Nanobody variants against an addiction module antidote protein

The starting design is a 122-residue nanobody modelled against an addiction module antidote protein from Pseudomonadota.

Target sequence: MSYLPTEQDLTTQKFDVVEFLQTEEEMQFYLAEMLEEGTPDEIIQALNDIARARGIAQLAKDTGLGRESLYKTLSQGSKPRFETILSIIRALGMQLSTVPKQEVRIA

Starting nanobody: QVQLVESGGGLVQAGGSLRLSCAASGFTSSTDAVAWFRRAPGKEREFVAAILWSSGHTFYTDSVKGRFTISRDHAKNTVSLQMNSLRPEDTAVYYCAAERRDFYGPGDFNYWGQGTRVTVSA

The two are predicted to dock like this:
Amino acid sequence: MSYLPTEQDLTTQKFDVVEFLQTEEEMQFYLAEMLEEGTPDEIIQALNDIARARGIAQLAKDTGLGRESLYKTLSQGSKPRFETILSIIRALGMQLSTVPKQEVRIA
Amino acid sequence: QVQLVESGGGLVQAGGSLRLSCAASGFTSSTDAVAWFRRAPGKEREFVAAILWSSGHTFYTDSVKGRFTISRDHAKNTVSLQMNSLRPEDTAVYYCAAERRDFYGPGDFNYWGQGTRVTVSA
Repeated sequence: MSYLPTEQDLTTQKFDVVEFLQTEEEMQFYLAEMLEEGTPDEIIQALNDIARARGIAQLAKDTGLGRESLYKTLSQGSKPRFETILSIIRALGMQLSTVPKQEVRIA
Repeated sequence: QVQLVESGGGLVQAGGSLRLSCAASGFTSSTDAVAWFRRAPGKEREFVAAILWSSGHTFYTDSVKGRFTISRDHAKNTVSLQMNSLRPEDTAVYYCAAERRDFYGPGDFNYWGQGTRVTVSA
């Protein structure tokens, strides 16, 4: 465990996206950008970041999922069912829609 | 594996601009994140700005918001920091850093450049 950075450097070199997800609007914008440009793994990671920012317990209540299920569903490399992803998006006050690739619009 | 080289530092008067560049040998389309940190004399290294390599989403510390712009260029494998309206308190060594797949949680940047010096004179 003697790599650069090391455990001895943790507090001065950490960056956590959750620090920048303080409002519903910030969470929605972050997720929207990830849905538009992100890989599937990046989208799952973004949902994990939002779950941590909102609170895992609160998101579990809002979606009807168990806390352990939510952690496993949002872990790196998971293959969550689309139903689960959709329920998290809806719990965030968003809905899915599609637009043609050549006509990207900013709301 | 990832090697980072910063450039573009120098001496500039307050109110001026500089553009820092970070060239990488191995950024990918995965969930890499690239950030700029800085260390002023006698102070701890602090976060300045970050960009998610694939999506382009950006983050800034409050003291630089509106003055600094981080960007990336996939074709050149570079990340840039445009620094406008520079102040003497922006004087520091600026470091480019990269993280793979650990960015979205509490974690550390695993790859660091050697740093480039920025001096802002009054």

All structures and outcomes here are computed rather than measured, with each swap's effect inferred from how a prediction rates the interface. Residues are numbered sequentially along each chain, without an antibody numbering scheme.

The binder gathers Phe47, Ala50, Phe59 and Phe109 around Phe15 in a target loop, while its framework residues Phe37 and Trp112 rest against target Gln13. Its CDR2 loop also reaches the target's helices, meeting Phe29, Tyr30, Glu33, Met34 and Glu42 there. This design is the first reference. Each candidate is made from the current reference and replaces it only by ranking higher.

Which binds more strongly, F103H/D108R or the reference? In the binder's CDR3, Phe103 has no steady partner and Asp108 only grazes target Gln13 and Lys14. The two designs look equivalent in the prediction, so the reference stays. His103 brushes target Gln76, and Arg108 brushes target Gln13 and Phe15. Such light contact may explain why even a charge reversal is tolerated.

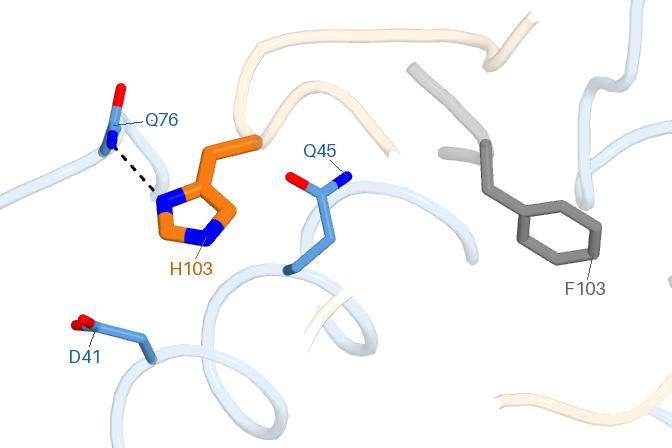
F103H near target Asp41, Gln45 and Gln76, with the overlaid old side chain in gray, the new one in orange and the target's residues in blue. The close-ups each come from a single predicted structure, whose polar contacts are dashed; some don't hold up in repeat predictions, and the text doesn't count them.

Does G107R strengthen the binder's hold? Gly107 in CDR3 lies lightly against target Gln13, Lys14 and Phe15. No, predicted binding stays roughly where it was, and the swap is dropped. In a shifted pose, Arg107 forms a salt bridge with target Asp49 and meets target Phe15 through packing and a backbone hydrogen bond. Binder Arg101 also pairs with target Glu42. The contacts do not explain why these additions bring no gain.

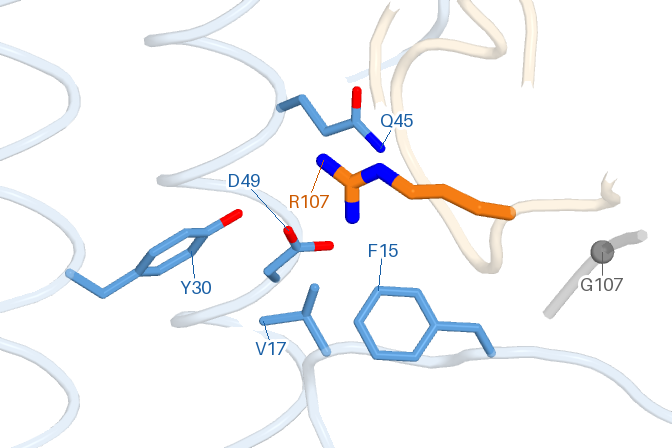
G107R with target Phe15, Val17, Tyr30, Gln45 and Asp49.

Should I worry that A33V might wreck binding? Ala33 in CDR1 makes no lasting contact with the target. No, the swap is predicted to enhance binding, and this candidate becomes the reference. Val33 packs against target Phe15. Its branched, nonpolar side chain probably fills space beside the ring that alanine covers less well.

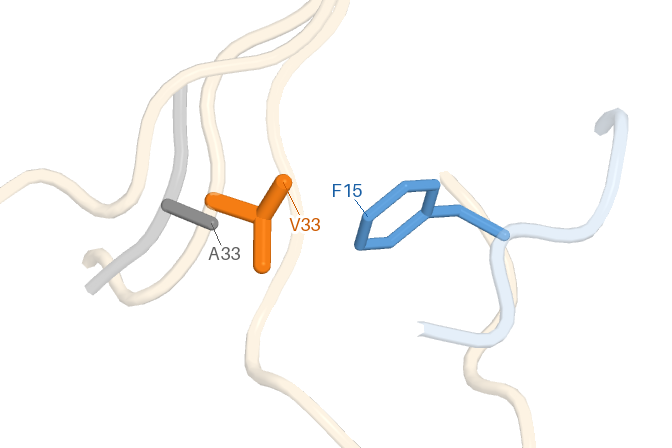
A33V beside target Phe15.

How does H57W rank against the reference? His57 in CDR2 lies against target Phe29, Tyr30 and Glu33 and hydrogen bonds to that glutamate. The reference is predicted to bind far more strongly. The candidate cannot be placed with confidence, so its contacts are unknown. Tryptophan may be too bulky to reproduce histidine's fit and hydrogen bond on this helix.

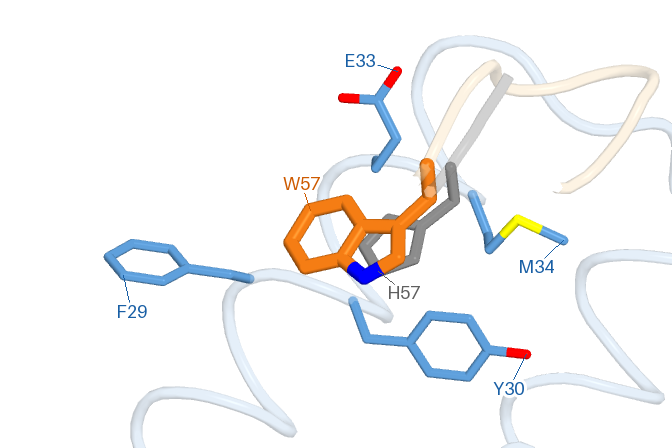
H57W with target Phe29, Tyr30, Glu33 and Met34.

Does S55D/R101L tighten the grip on the target? Binder Ser55 rests on target Met34, while binder Arg101 hydrogen bonds to target Tyr30 and forms a salt bridge with target Asp49. No, predicted binding gets much weaker, and neither swap is kept. No reliable pose emerges. Leucine cannot make arginine's polar bonds, and aspartate brings negative charge toward an acidic surface, so either change could be responsible.

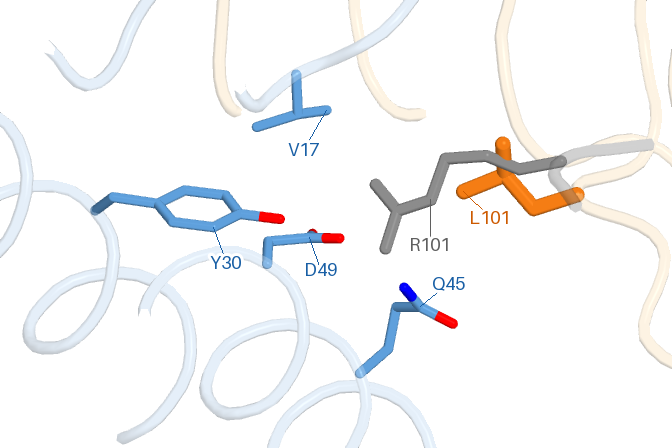
R101L laid onto the earlier pose, with target Val17, Tyr30, Gln45 and Asp49.

Is S55A/G105S a threat to binding? Binder Ser55 sits against target Met34, and Gly105 in CDR3 just reaches target Arg52. No, binding is expected to improve, and both swaps join A33V in the reference. Ala55 keeps the contact with target Met34, Ser105 has no steady partner, and binder Phe103 loses its packing on target Gln45 and Gln76. Alanine may suit the nonpolar methionine better than serine does, but neither swap is tested alone.

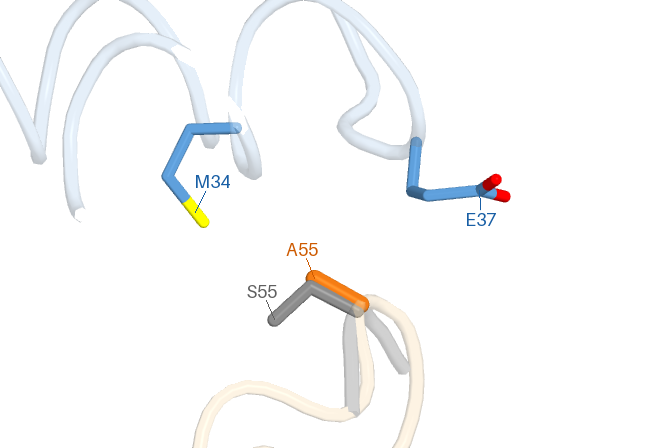
S55A beside target Met34 and Glu37.

Which holds the target better, F59K/Y104N or the reference? Phe59 in CDR2 packs against target Phe15, Val17, Phe20 and Tyr30, and Tyr104 in CDR3 against target Gln45. The reference is far ahead in predicted binding. Lys59 meets target Phe15, Glu19 and Phe20, while Asn104 makes no stable contact. The pose shifts, and binder Arg45 and Phe47 lose backbone hydrogen bonds to the target loop at Thr11 and Gln13. A charge replacing a ring in a hydrophobic cluster is a likely cause, though losing the tyrosine may contribute.

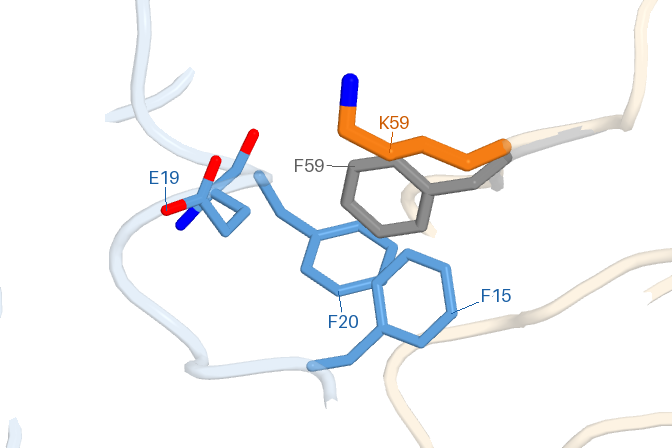
F59K with target Phe15, Glu19 and Phe20, the old binder laid onto the new pose.

Does F109T make the binder hold on more firmly? Phe109 in CDR3 leans on target Phe15. No, computed binding gets weaker, and the reference stands. Thr109 finds no steady partner. The binder shifts so that its Phe37 moves from target Thr12 to target Phe15 and Phe20, and its Arg45 loses the backbone bond to target Thr11. Threonine is probably too short and polar to cover this side of the target's ring.

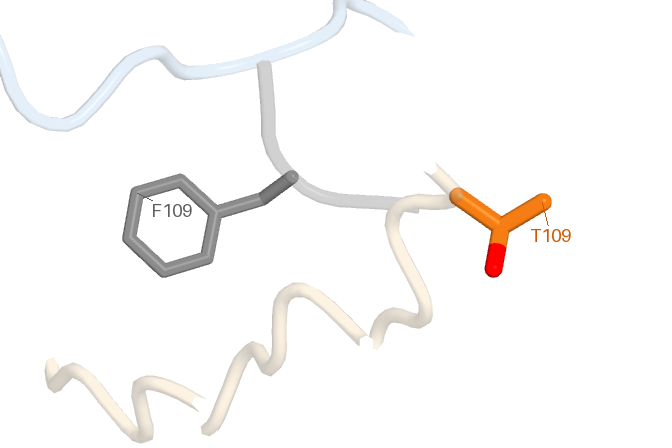
F109T, with the old binder laid onto the new pose and no target residue close enough to draw.

Should I be concerned about H57W/D108E? Binder His57 contacts target Phe29 and Tyr30 and hydrogen bonds to target Glu33, while binder Asp108 now forms a salt bridge with target Lys14. Yes, binding is predicted to worsen sharply, so the pair is dropped. Glu108 keeps the salt bridge, and Trp57 packs on the same helix but lacks the hydrogen bond. Framework contacts with target Thr11 and Thr12 are lost too. Since H57W also fares badly alone, tryptophan is the likelier cause.

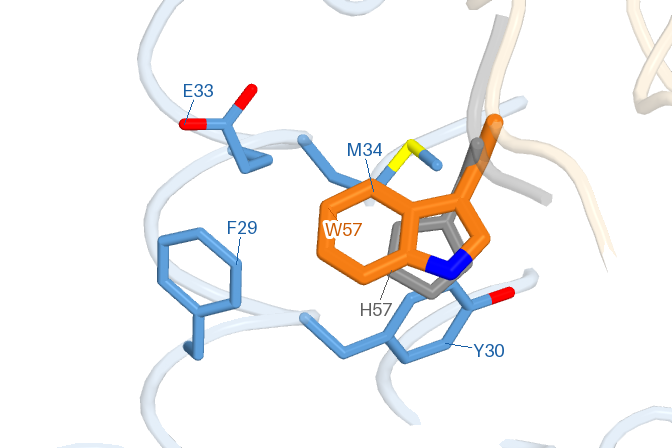
H57W among target Phe29, Tyr30, Glu33 and Met34.

Where does H57K/F59I rank beside the reference? Binder His57 meets target Phe29, Tyr30 and Glu33, and binder Phe59 spans target Phe15, Val17, Phe20 and Tyr30. The reference is expected to bind much more strongly. The candidate has no dependable pose. Lysine could in principle pair with the glutamate and isoleucine is still hydrophobic, so the result suggests that ring shape matters at one or both positions.

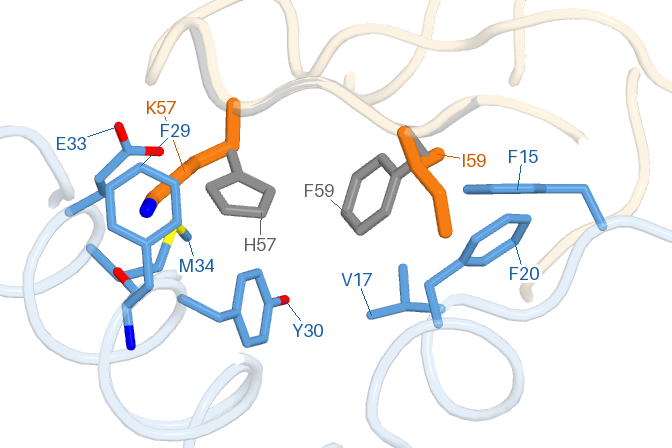
H57K/F59I laid onto the earlier pose, with target residues including Phe15, Phe20, Tyr30 and Glu33.

Does D102P/F103W strengthen the interaction? In CDR3, Asp102 has no steady target contact and Phe103 only skims target Gln76. Yes, predicted binding strengthens, and both swaps enter the reference. Trp103 packs against target Gln45, which Pro102 touches lightly, although binder Gly107 loses a backbone hydrogen bond to target Phe15. The larger ring may offer more packing surface, while proline may stiffen the loop and removes a negative charge facing an acidic target. Their contributions cannot be separated.

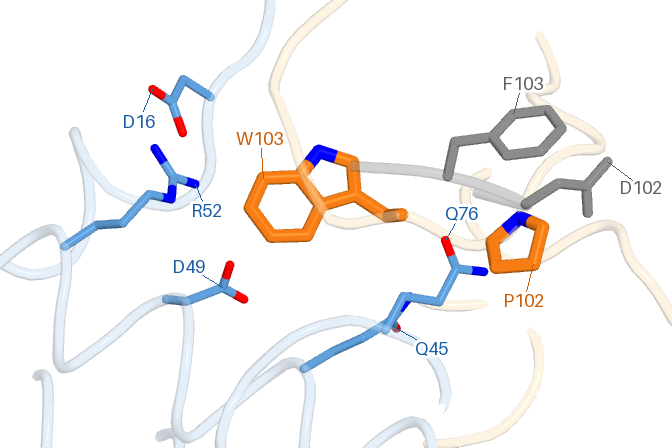
D102P/F103W with target Asp16, Gln45, Asp49, Arg52 and Gln76, the old binder laid onto the new pose.

Could D32Y/P102M spoil binding? Asp32 in CDR1 grazes target Glu42 and Gln45, and binder Pro102 grazes the same glutamine. Yes, binding is predicted to fall steeply, and the reference is kept. No trustworthy pose is available, and the light original contacts do not explain so large a loss. Crowding by larger side chains or a loosened CDR3 are both possible.

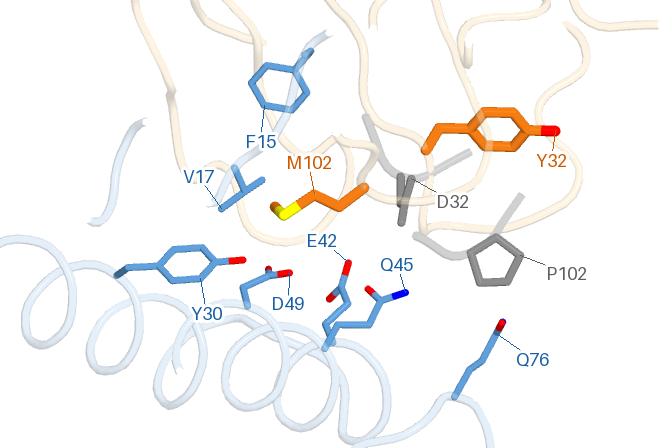
D32Y/P102M laid onto the earlier pose, with target residues including Glu42, Gln45, Asp49 and Gln76.

Which is the stronger binder, V33A/F109L or the reference? Binder Val33 and Phe109 both press on target Phe15. The reference is stronger in the prediction. Ala33 and Leu109 still reach that ring, and Leu109 adds packing and a backbone hydrogen bond with target Gln13. However, the pose shifts and framework contacts with target Thr11 and Thr12 are lost. Smaller side chains may let the target loop settle into a less favorable position.

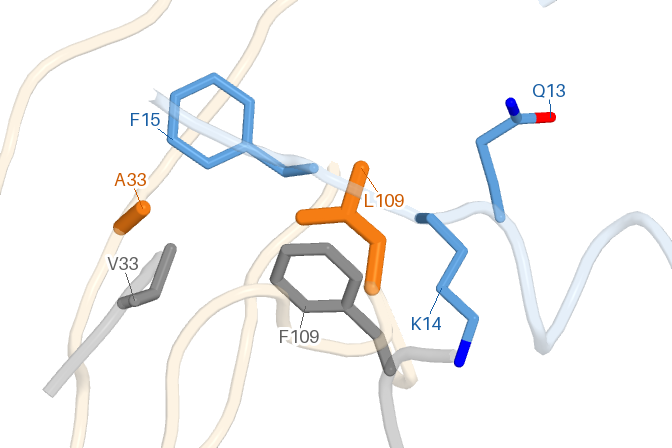
V33A/F109L with target Gln13, Lys14 and Phe15.

Does P102K/P106K improve the hold? In CDR3, Pro102 brushes target Gln45 and Pro106 rests on target Asp16. No, modelled binding gets far weaker, and both prolines stay. Lys102 only grazes target Gln76 and Lys106 has no steady partner, although binder Arg39 gains a salt bridge with target Asp9. Neither lysine pairs with an acid, and removing the prolines may cost the loop its shape as well as some packing.

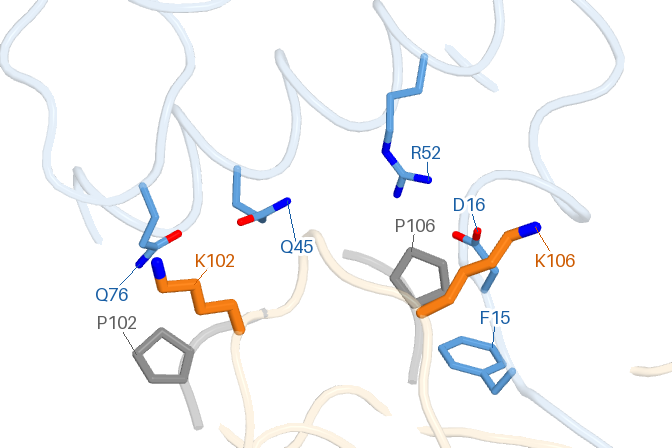
P102K/P106K with target Phe15, Asp16, Gln45, Arg52 and Gln76.

Is there reason to worry about V33A/H57Y? Binder Val33 touches target Phe15, while binder His57 lies on target Phe29 and Tyr30 and hydrogen bonds to target Glu33. Yes, binding is predicted to be much worse, so the candidate is set aside. Ala33 loses steady contact, and Tyr57 packs against the helix without the hydrogen bond, as tryptophan does. Binder Ala55 also loses its contact with target Glu37. Both swaps probably cost something, since one undoes an earlier gain and the other removes a polar anchor.

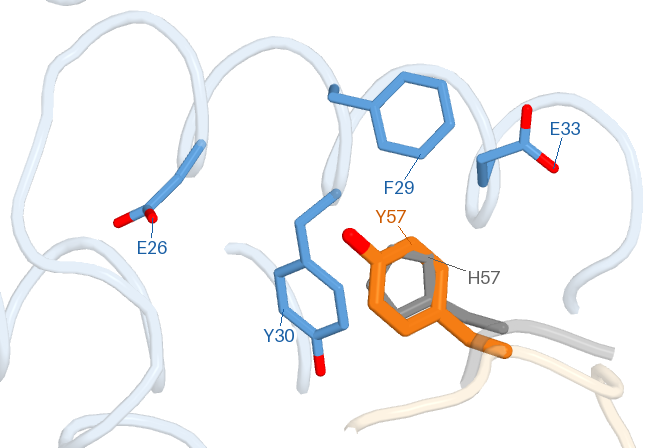
H57Y with target Glu26, Phe29, Tyr30 and Glu33.

How does A50Y/H57R compare with the reference? In CDR2, Ala50 sits against target Phe15, and His57 holds target Phe29, Tyr30 and Glu33. The reference has far stronger predicted binding. The candidate's placement is too uncertain to read contacts from. Tyrosine may crowd the space that target Phe15 occupies, and arginine may be too long to stand in for histidine.

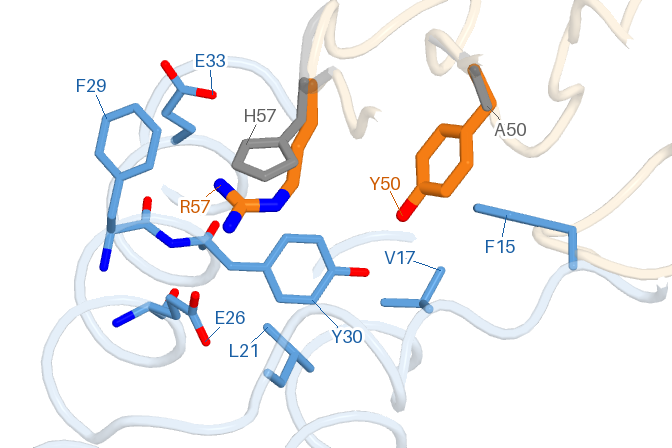
A50Y/H57R laid onto the earlier pose, with target residues including Phe15, Phe29, Tyr30 and Glu33.

Does A55G/Y104F give a firmer grip? Binder Ala55 packs against target Met34 and Glu37, and binder Tyr104 lightly touches target Asn48 and Gln76. No, predicted binding gets weaker, and the reference is unchanged. Gly55 only skims target Glu37 and Glu42, while Phe104 packs on target Gln45. Losing alanine's methyl group beside the methionine is a plausible cause, but the missing tyrosine hydroxyl cannot be ruled out.

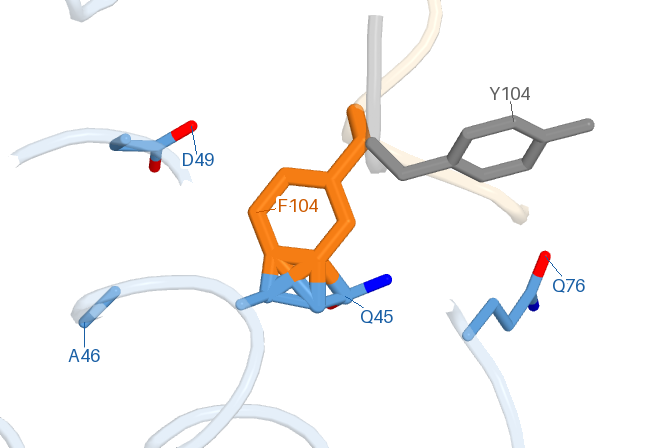
Y104F with target Gln45, Ala46, Asp49 and Gln76.

Which design ranks highest overall? It is the one carrying A33V/S55A/D102P/F103W/G105S. It has a confidently modelled interface and is predicted to bind far better than the start.

Final nanobody: QVQLVESGGGLVQAGGSLRLSCAASGFTSSTDVVAWFRRAPGKEREFVAAILWSAGHTFYTDSVKGRFTISRDHAKNTVSLQMNSLRPEDTAVYYCAAERRPWYSPGDFNYWGQGTRVTVSA

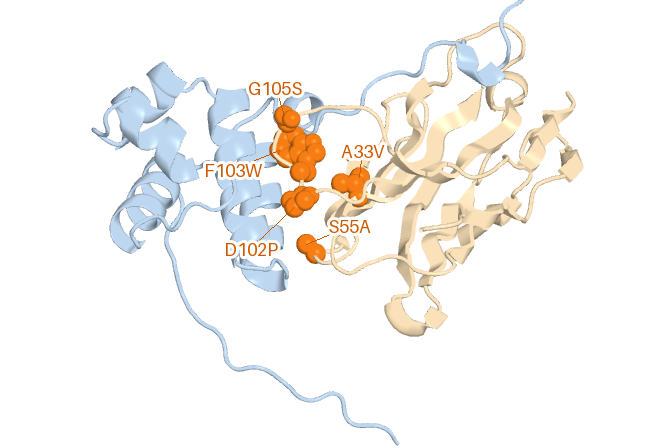
The whole final complex, with the target in pale blue, the binder in pale orange and the side chains that differ from the start as orange spheres.

What does this target want from a binder? The predictions favor a close hydrophobic fit around target Phe15, built from binder Val33, a small Ala50 and the rings of Phe47, Phe59 and Phe109. The framework holds the preceding stretch of that loop, with binder Arg45 making backbone hydrogen bonds to target Thr11 and Gln13. In CDR3, Asp108 pairs with target Lys14 and Pro106 rests on target Asp16.

On the target's helices, the predictions favor histidine at binder position 57, where it packs on target Phe29 and Tyr30 while hydrogen bonding to target Glu33. They also favor a small, nonpolar Ala55 against target Met34, and Pro102 with Trp103 near target Gln45, though that evidence comes from paired swaps.

The clearest things to avoid are replacing binder His57 and shrinking the side chains around target Phe15. Paired swaps also argue, less directly, against bulk at binder position 50, an acid at 55, lysine at 59, and losing Arg101 or the CDR3 prolines.